Scientist: The target is the outer-membrane lipoprotein carrier protein from Betaproteobacteria, or possibly one domain of it: MKKLFQSILLFFSLLLLNTPVQALDGISQLKTFTKTVQSARGEFLQQQIANQLGADNKPKILRQFSGQFNFVRPSKFTWITIKPYEQKLISDGKQLIMWDKDLNQVTYRPAGKALATTPIAILFGTNQLDEFFELMNKGENNGISWVELIPKAAKKGLDDLAFNKIGIGMKDNLPVAMELRDALDNTILLTFSQVKTNLPISNDEFNFSVPPNAEIVKLK

The starting binder is a nanobody: QVQLQESGGGLVQPGGSLRLSCAASGFTFSGYDMYWVRQAPEKGLEWVSTIYADDGSTYYKDSVKGRFTVSRDNAKNTLYLQMNSLKPEDAAQYYCARPPERNPFGFYRGQGTQVTVSS

Predicted complex (target, then binder):
């Protein structure tokens, strides 16, 4: 009886240790994140992955990018690609500004249309995710609780870069990954690191000066 | 400025053939993977074919394998889609596309060219 009680207690203790780490589903974690995190900064790794397996039956990584992000709720964020190319995506709360150095092009779009088209725009809570997306728990994989986001008013064929699928991986009430399927049948996997929350972020981080000779494109 | 201009669409009978062209400018064409996508009325964009820049390998949606051939001429900055044995379900607006590289916003396409398959 003592050995059986000790075995049950040891098994129950292991379950308790795991349960507190994984207490909430992905939707609950995402909602807690949007409610409690008013600002954050961190680093990202973006991998563009072909859905077709390569000759070795392994996923083909087409491109890889890294950089930094900041956000302050509501609606202010930066997404700065540093490697291999410099690209800036900035929201000042009223419009979304994208500078692509390779194209020497600056694109403007109203910030209210950014939610279905930018990964970081999904991460702030002033837009209330439930107002724009249906949320579906997609289970846990490797300690990450996944949530699928389905745009309520999604229109395929719009001039914004529509995703066919939007997934957010949650761990410890923080987004740690995003998985997106684009119209080209490729998977975009984002991983976040070095995330620091609720620290002061200067408004200067959200300013953008148009480079000389840049082509200006305004989208609706 | 990135520009993509599709041409070569038209009306064909089932079983017919068309060759689409896409003229590219404003970027280093040879350095980019290129895609064909299509859109039928009241439907979303559908991927059709890919040609990779690094090794020239090609991939196709299952429903077009064996009928469609993607190719490129990097000296002419031109992408091609040879479409054989056309079926009514292939009728769509066809676009060439340069993929998103950064922050999925980099997806570019032209105005497209219409392919109509009449029965």

Where does it sit?

Colleague: Mostly against the target's strands and neighbouring loops. Numbering each chain sequentially, without an antibody scheme, binder Tyr35, Leu45, Trp47 and Phe107 gather around target Ala183 to Asn186. CDR2 meets target Gln52 and Lys60, while CDR3 reaches target Tyr85, Asp102 and Thr118. All structures and binding effects here are computed, and experiments would have to confirm them.

Scientist: What does Asn103Asp in the binder's CDR3 do?

Colleague: Predicted binding stays about the same, so the starting design remains the running best. Asn103 grazes target Gln87. In a different pose, the aspartate rests against target Met98 and forms a salt bridge with target Arg109, for no net gain.

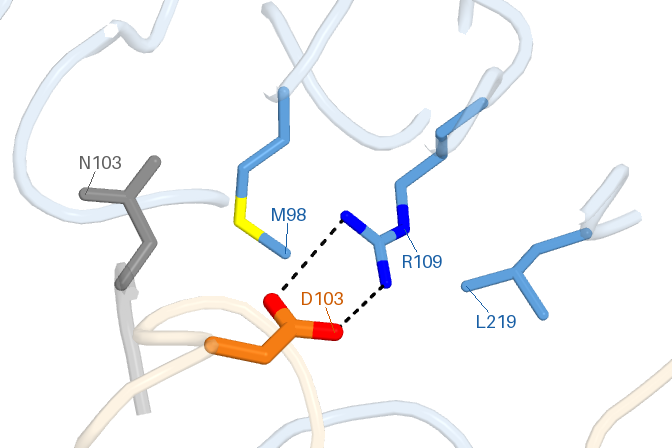
Asn103Asp, with the old side chain gray, the new one orange, and target Met98, Arg109 and Leu219 blue. The close-ups each come from a single predicted structure, whose polar contacts are dashed; the text goes by what most predictions agree on, which may be fewer bonds.

Scientist: And Gly26Asn + Pro104Gln + Tyr108Leu?

Colleague: That candidate is predicted to weaken binding greatly, and no reliable pose emerges. Binder Gly26 in CDR1 and Tyr108 in CDR3 have no steady contacts, and Pro104 only brushes target Gln46. Glycine and proline influence backbone shape, so altered loops are a possible cause.

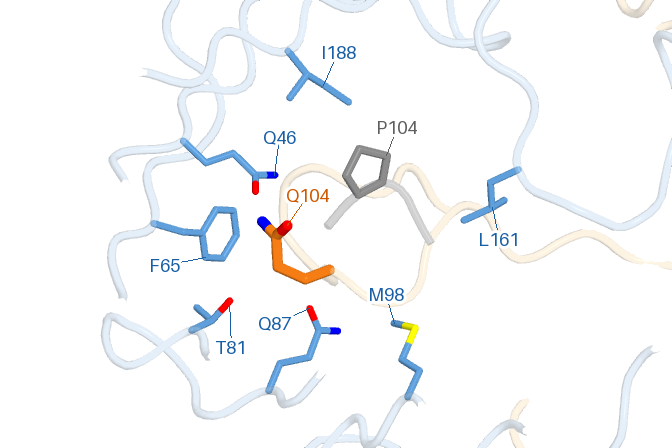
Pro104Gln near target Gln46, Phe65 and Gln87.

Scientist: What about Arg98Tyr + Gly106Leu + Tyr108His, all in CDR3?

Colleague: Binding is predicted to hold level, and the candidate is not kept. None of the original residues touches the target consistently. The pose shifts and the new Tyr98 skims target Leu184, but binder Leu106 and His108 find no lasting partner.

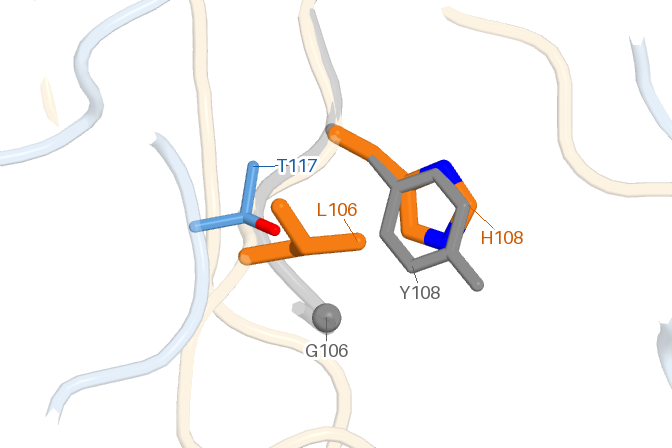
Gly106Leu + Tyr108His with target Thr117.

Scientist: How does Glu101His + Arg102Asn + Asn103Leu fare?

Colleague: It is predicted to weaken binding. Where binder Glu101 makes only glancing contact, histidine lies against target Phe65, Tyr85 and Gln87 and hydrogen-bonds to target Asp102. Binder position 102 trades its salt bridge with that aspartate for hydrogen bonds to target Thr81 and Gln87. The new leucine nestles among hydrophobic target residues, including Pro119, Phe163 and Ile188. But the pose shifts, separating binder Leu45, Trp47 and Phe105 from target Ala183, Leu184 and Thr118, respectively. Those losses may outweigh the gains.

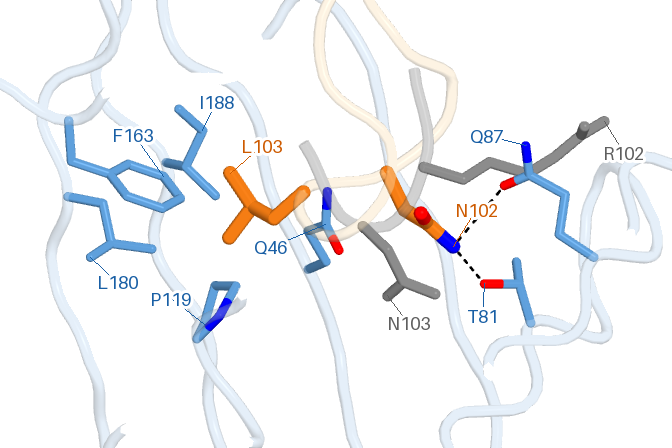
Arg102Asn + Asn103Leu among target Thr81, Gln87, Pro119 and Phe163.

Scientist: What happens with Arg102Ser alone?

Colleague: Little changes in predicted binding, and the running best stands. The arginine's contact with target Tyr85 and salt bridge to target Asp102 disappear. The small serine instead fits against target Phe65 and hydrogen-bonds to target Thr81 and Gln87, with backbone bonds to Gln46 and Gln87. Binder Tyr32 and Tyr52 also settle against target Arg63 and Ala50, so the new contacts seem to compensate.

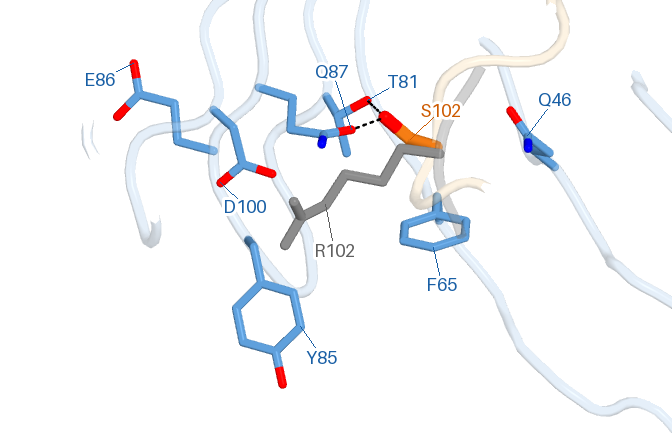
Arg102Ser with target Phe65, Thr81, Tyr85 and Gln87.

Scientist: And Tyr35His, in CDR1?

Colleague: This substitution is predicted to weaken binding. Tyrosine leans on target Leu184 and hydrogen-bonds to target Asn186. Histidine keeps the leucine contact in a shifted pose but loses the bond, suggesting that the longer reach of the tyrosine hydroxyl matters.

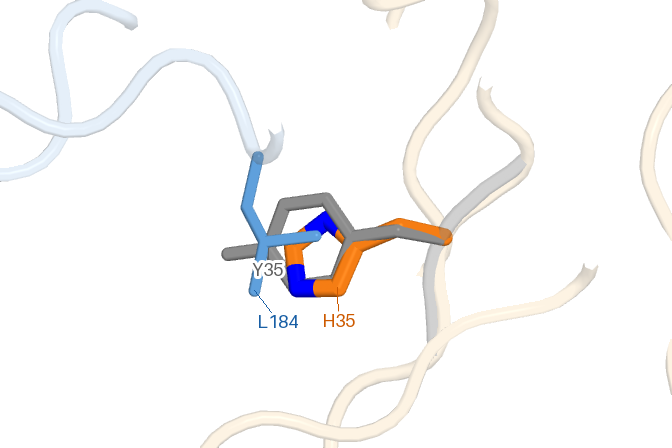
Tyr35His beside target Leu184.

Scientist: What comes of Arg102Asn + Gly106Ala + Phe107Tyr?

Colleague: A large predicted weakening, with no dependable pose. The candidate removes the binder charge that pairs with target Asp102, restricts a glycine, and adds a hydroxyl to the ring lying on target Leu184. A polar group may suit that greasy spot poorly, but the effects cannot be separated.

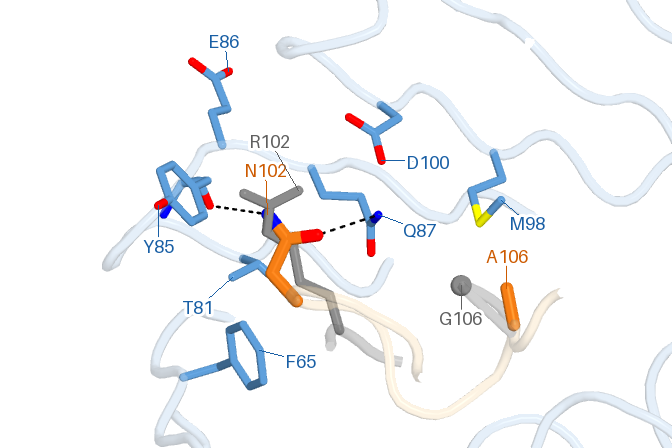
Arg102Asn + Gly106Ala near target Tyr85, Gln87 and Asp100.

Scientist: What about Tyr52Arg, in CDR2?

Colleague: It is predicted to strengthen binding, and becomes the running best. The local contacts don't explain why. Both side chains only graze target Ala50, Gln52 and Leu62, and the tyrosine's faint contact with target Lys60 goes. Elsewhere, binder Phe105 leaves target Thr118.

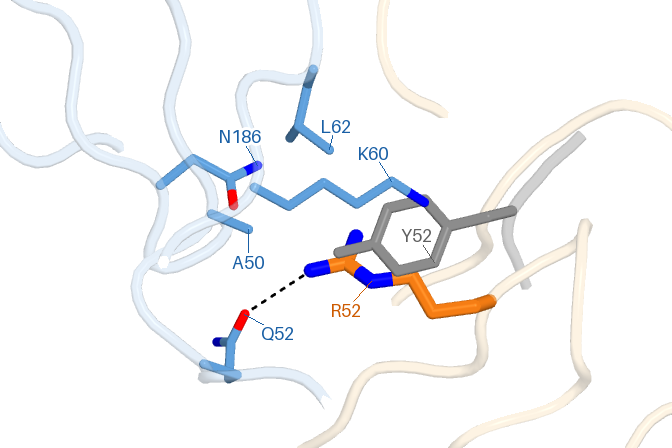
Tyr52Arg with target Ala50, Gln52, Lys60 and Leu62.

Scientist: With Arg52 in the binder, what does Asp33Lys + Pro100Ser + Arg102Leu do?

Colleague: Binding is predicted to weaken sharply, and the placement becomes uncertain. In the running best, binder Asp33 and Pro100 lightly touch target Leu62 and Arg63, while binder Arg102 forms salt bridges with target Asp100 and Asp102. Leucine cannot pair with those acids, though the CDR1 charge reversal or the lost proline could also matter.

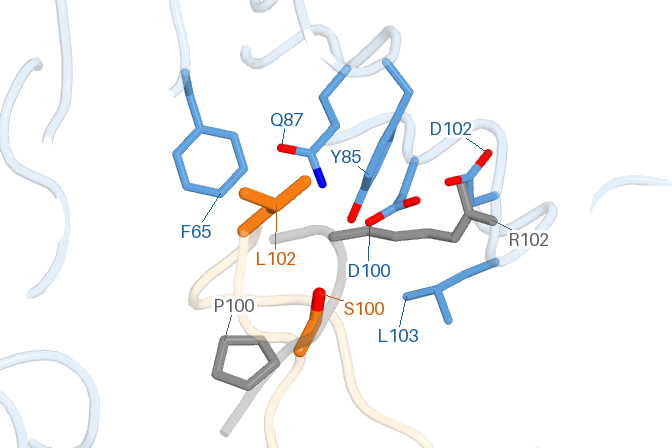
Pro100Ser + Arg102Leu near target Tyr85, Asp100 and Asp102.

Scientist: And Asp33Lys + Tyr59Gly + Phe107Tyr?

Colleague: These are also predicted to weaken binding greatly. Glycine removes the CDR2 ring that rests on target Gln52, and tyrosine adds polarity where binder Phe107 meets target Ala183 and Leu184. Without a trustworthy pose, those remain possible causes alongside the charge reversal.

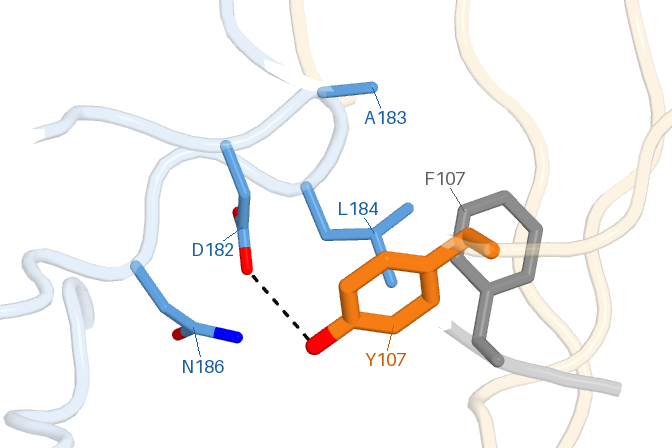
Phe107Tyr beside target Ala183 and Leu184.

Scientist: How about Tyr35Ile + Tyr59Leu + Arg102Asn?

Colleague: The prediction is much weaker binding, with no settled pose. Isoleucine cannot reproduce binder Tyr35's hydrogen bond to target Asn186, leucine offers target Gln52 no flat ring, and asparagine has no charge for the target's aspartates. Any of these might contribute.

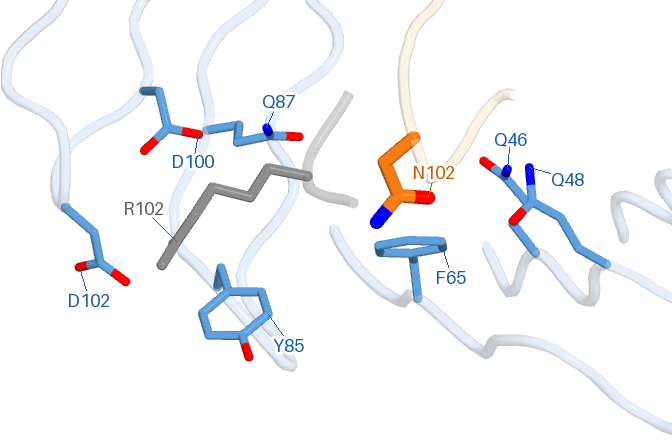
Arg102Asn with target Tyr85, Gln87, Asp100 and Asp102.

Scientist: What does Glu101His + Arg102Asn + Phe107Tyr give?

Colleague: It is predicted to weaken binding severely, leaving the new contacts unresolved. Binder Glu101 only skims target Arg63, Phe65 and Tyr85, whereas the other substitutions alter firmer contacts with the target's acidic patch and Leu184. Every candidate containing Arg102Asn or Phe107Tyr has fared poorly, but neither appears alone.

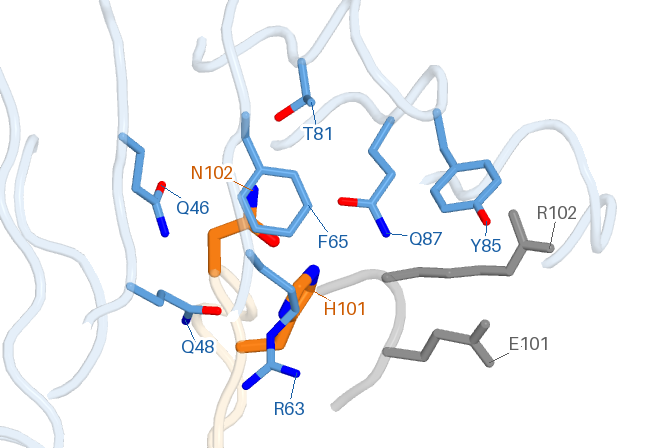
Glu101His + Arg102Asn near target Arg63, Phe65 and Tyr85.

Scientist: And Tyr59Thr + Pro104Ser + Phe107Met?

Colleague: Again, predicted binding weakens greatly and no clear pose results. In the running best, binder Pro104 sits against target Gln46 and Phe65, with a backbone hydrogen bond to target Gln48. Serine may loosen that stretch, while the other substitutions take aromatic rings away from target Gln52 and Leu184.

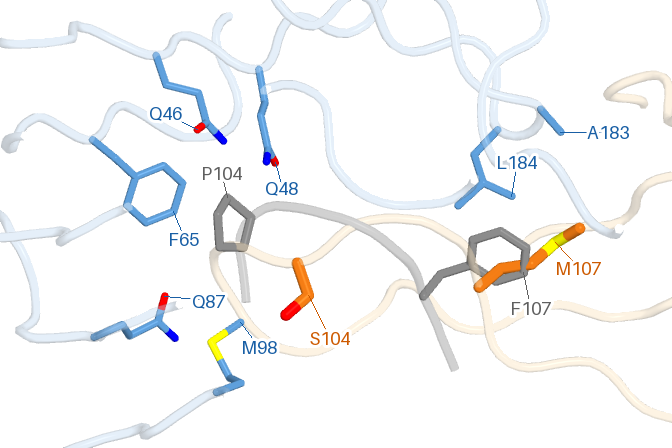
Pro104Ser + Phe107Met with target Gln46, Phe65, Ala183 and Leu184.

Scientist: What about Arg52Tyr + Asn103His + Phe105Leu?

Colleague: This combination is predicted to weaken binding by a wide margin, and it cannot be placed reliably. Besides undoing Tyr52Arg, it changes binder Asn103, which lies on target Met98, and binder Phe105, which occupies a pocket of target Gln46, Trp79, Pro119 and Phe163. The smaller leucine might underfill that space.

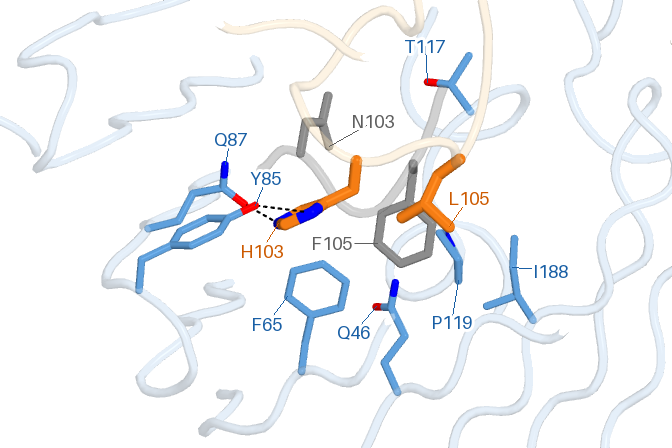
Asn103His + Phe105Leu near target Gln46, Phe65 and Pro119.

Scientist: What does Arg52Asn do by itself?

Colleague: It is predicted to weaken binding. The shorter asparagine has no steady target contact, binder Tyr35 loses its hydrogen bond to target Asn186, and binder Asp54 loses its salt bridge to target Lys60. A new bridge from binder Arg109 to target Asp160 apparently falls short of compensating. Binder position 52 may therefore act through its neighbours.

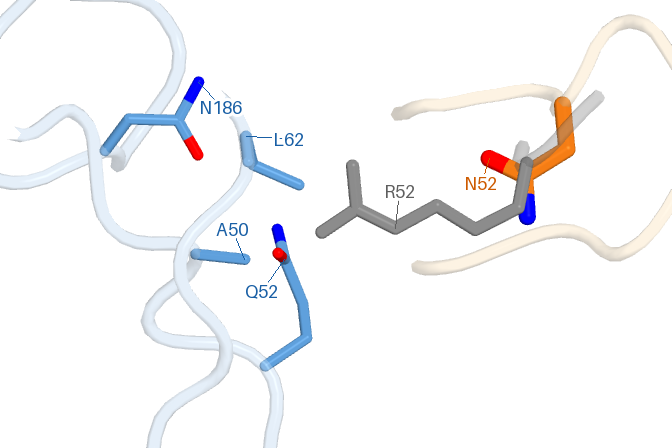
Arg52Asn with target Ala50, Gln52, Leu62 and Asn186.

Scientist: And Pro99Lys + Pro100Arg + Glu101His, in CDR3?

Colleague: A steep weakening of binding is predicted, without a credible pose. The original residues all brush target Arg63. Positive side chains could be repelled there, and removing both prolines could leave the loop less ordered.

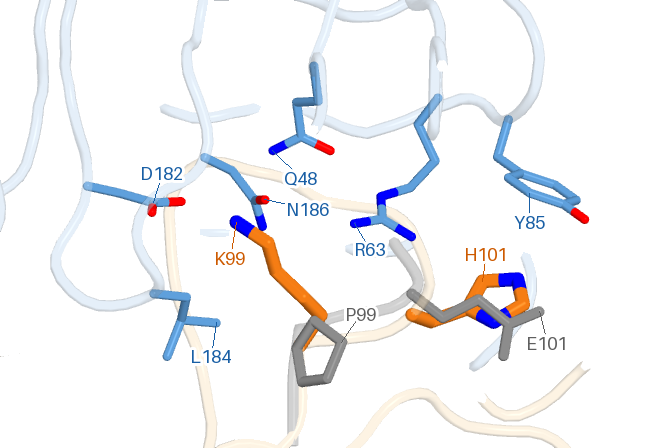
Pro99Lys + Glu101His near target Arg63, Tyr85 and Leu184.

Scientist: How does Tyr35Arg + Arg52Tyr + Tyr59Ser fare?

Colleague: It is predicted to weaken binding drastically, and its pose is undetermined. Plausible costs include placing a charge beside hydrophobic target Leu184, giving up binder Arg52, and removing the ring that covers target Gln52.

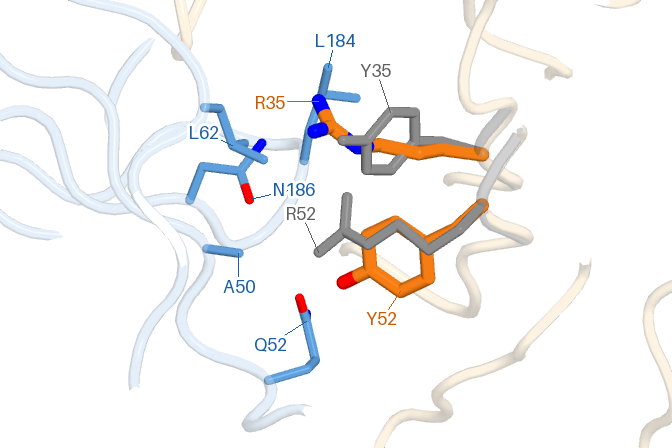
Tyr35Arg + Arg52Tyr with target Gln52, Leu184 and Asn186.

Scientist: What about Pro99Ile + Asn103Asp + Phe105Trp?

Colleague: That candidate is predicted to strengthen binding greatly, and becomes the running best. Isoleucine presses against target Arg63 and Leu184, which proline only grazes. Binder position 103 leaves target Met98 and makes a backbone hydrogen bond to target Arg63. Tryptophan retains phenylalanine's contacts with target Gln46, Trp79 and Pro119, exchanges target Phe163 for Leu89 and Thr118, and hydrogen-bonds to Gln46. Its larger ring and NH group plausibly suit a hydrophobic pocket with a polar edge.

Elsewhere, binder Asp33 gains a salt bridge to target Lys60, and binder Arg52 and Tyr59 hydrogen-bond to the backbones of target Gln52 and Leu53. Binder Pro104 loses its backbone bond to target Gln48. No single substitution can take the credit, and Asn103Asp alone is about neutral in the starting design.

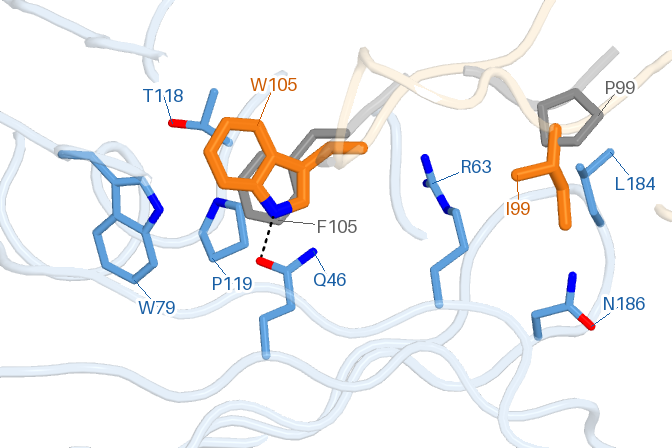
Pro99Ile + Phe105Trp among target Gln46, Arg63, Trp79, Pro119 and Leu184.

Scientist: Which design is best overall?

Colleague: The one carrying Tyr52Arg + Pro99Ile + Asn103Asp + Phe105Trp. It has a confidently modelled interface and is predicted to bind far more strongly than the start: QVQLQESGGGLVQPGGSLRLSCAASGFTFSGYDMYWVRQAPEKGLEWVSTIRADDGSTYYKDSVKGRFTVSRDNAKNTLYLQMNSLKPEDAAQYYCARIPERDPWGFYRGQGTQVTVSS

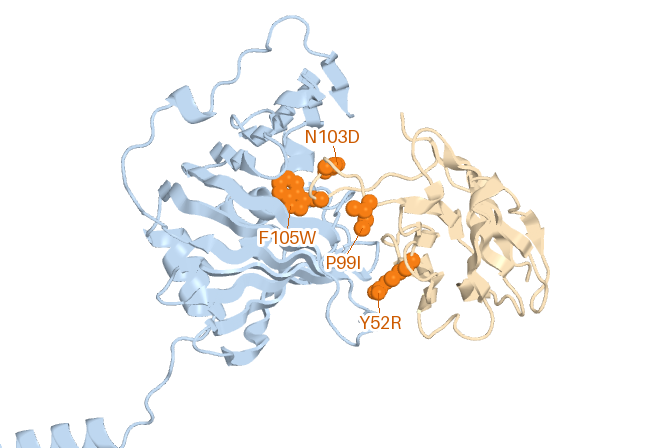
The whole final complex, with the target pale blue, the binder pale orange, and side chains that differ from the start as orange spheres.

Scientist: So what does this target want from a binder?

Colleague: The predictions favor hydrophobic cover over target Ala183 and Leu184, supplied by binder Tyr35, Ile99 and Phe107 with framework Leu45 and Trp47. Tyrosine is preferred to histidine at binder position 35, probably because it also reaches target Asn186.

In CDR3, they favor a combination that puts a large aromatic, binder Trp105, beside target Trp79 and Pro119, while the backbone of binder Pro100, Asp103 and Pro104 hydrogen-bonds to target Arg63. Binder Arg102 complements target Asp100 and Asp102, although serine does about as well in the starting design through other hydrogen bonds.

In CDR1 and CDR2, they favor acidic binder residues 33 and 54 facing target Lys60, and binder Tyr59 against target Gln52. Arginine is preferred to tyrosine or asparagine at binder position 52, despite lying near the like charge of target Lys60.

They argue against gaining CDR3 contacts at the expense of framework packing, and against combinations that strip interface rings, put positive charge near target Arg63, or add polarity beside target Leu184. Those warnings come from grouped substitutions, so they are less certain for any one position.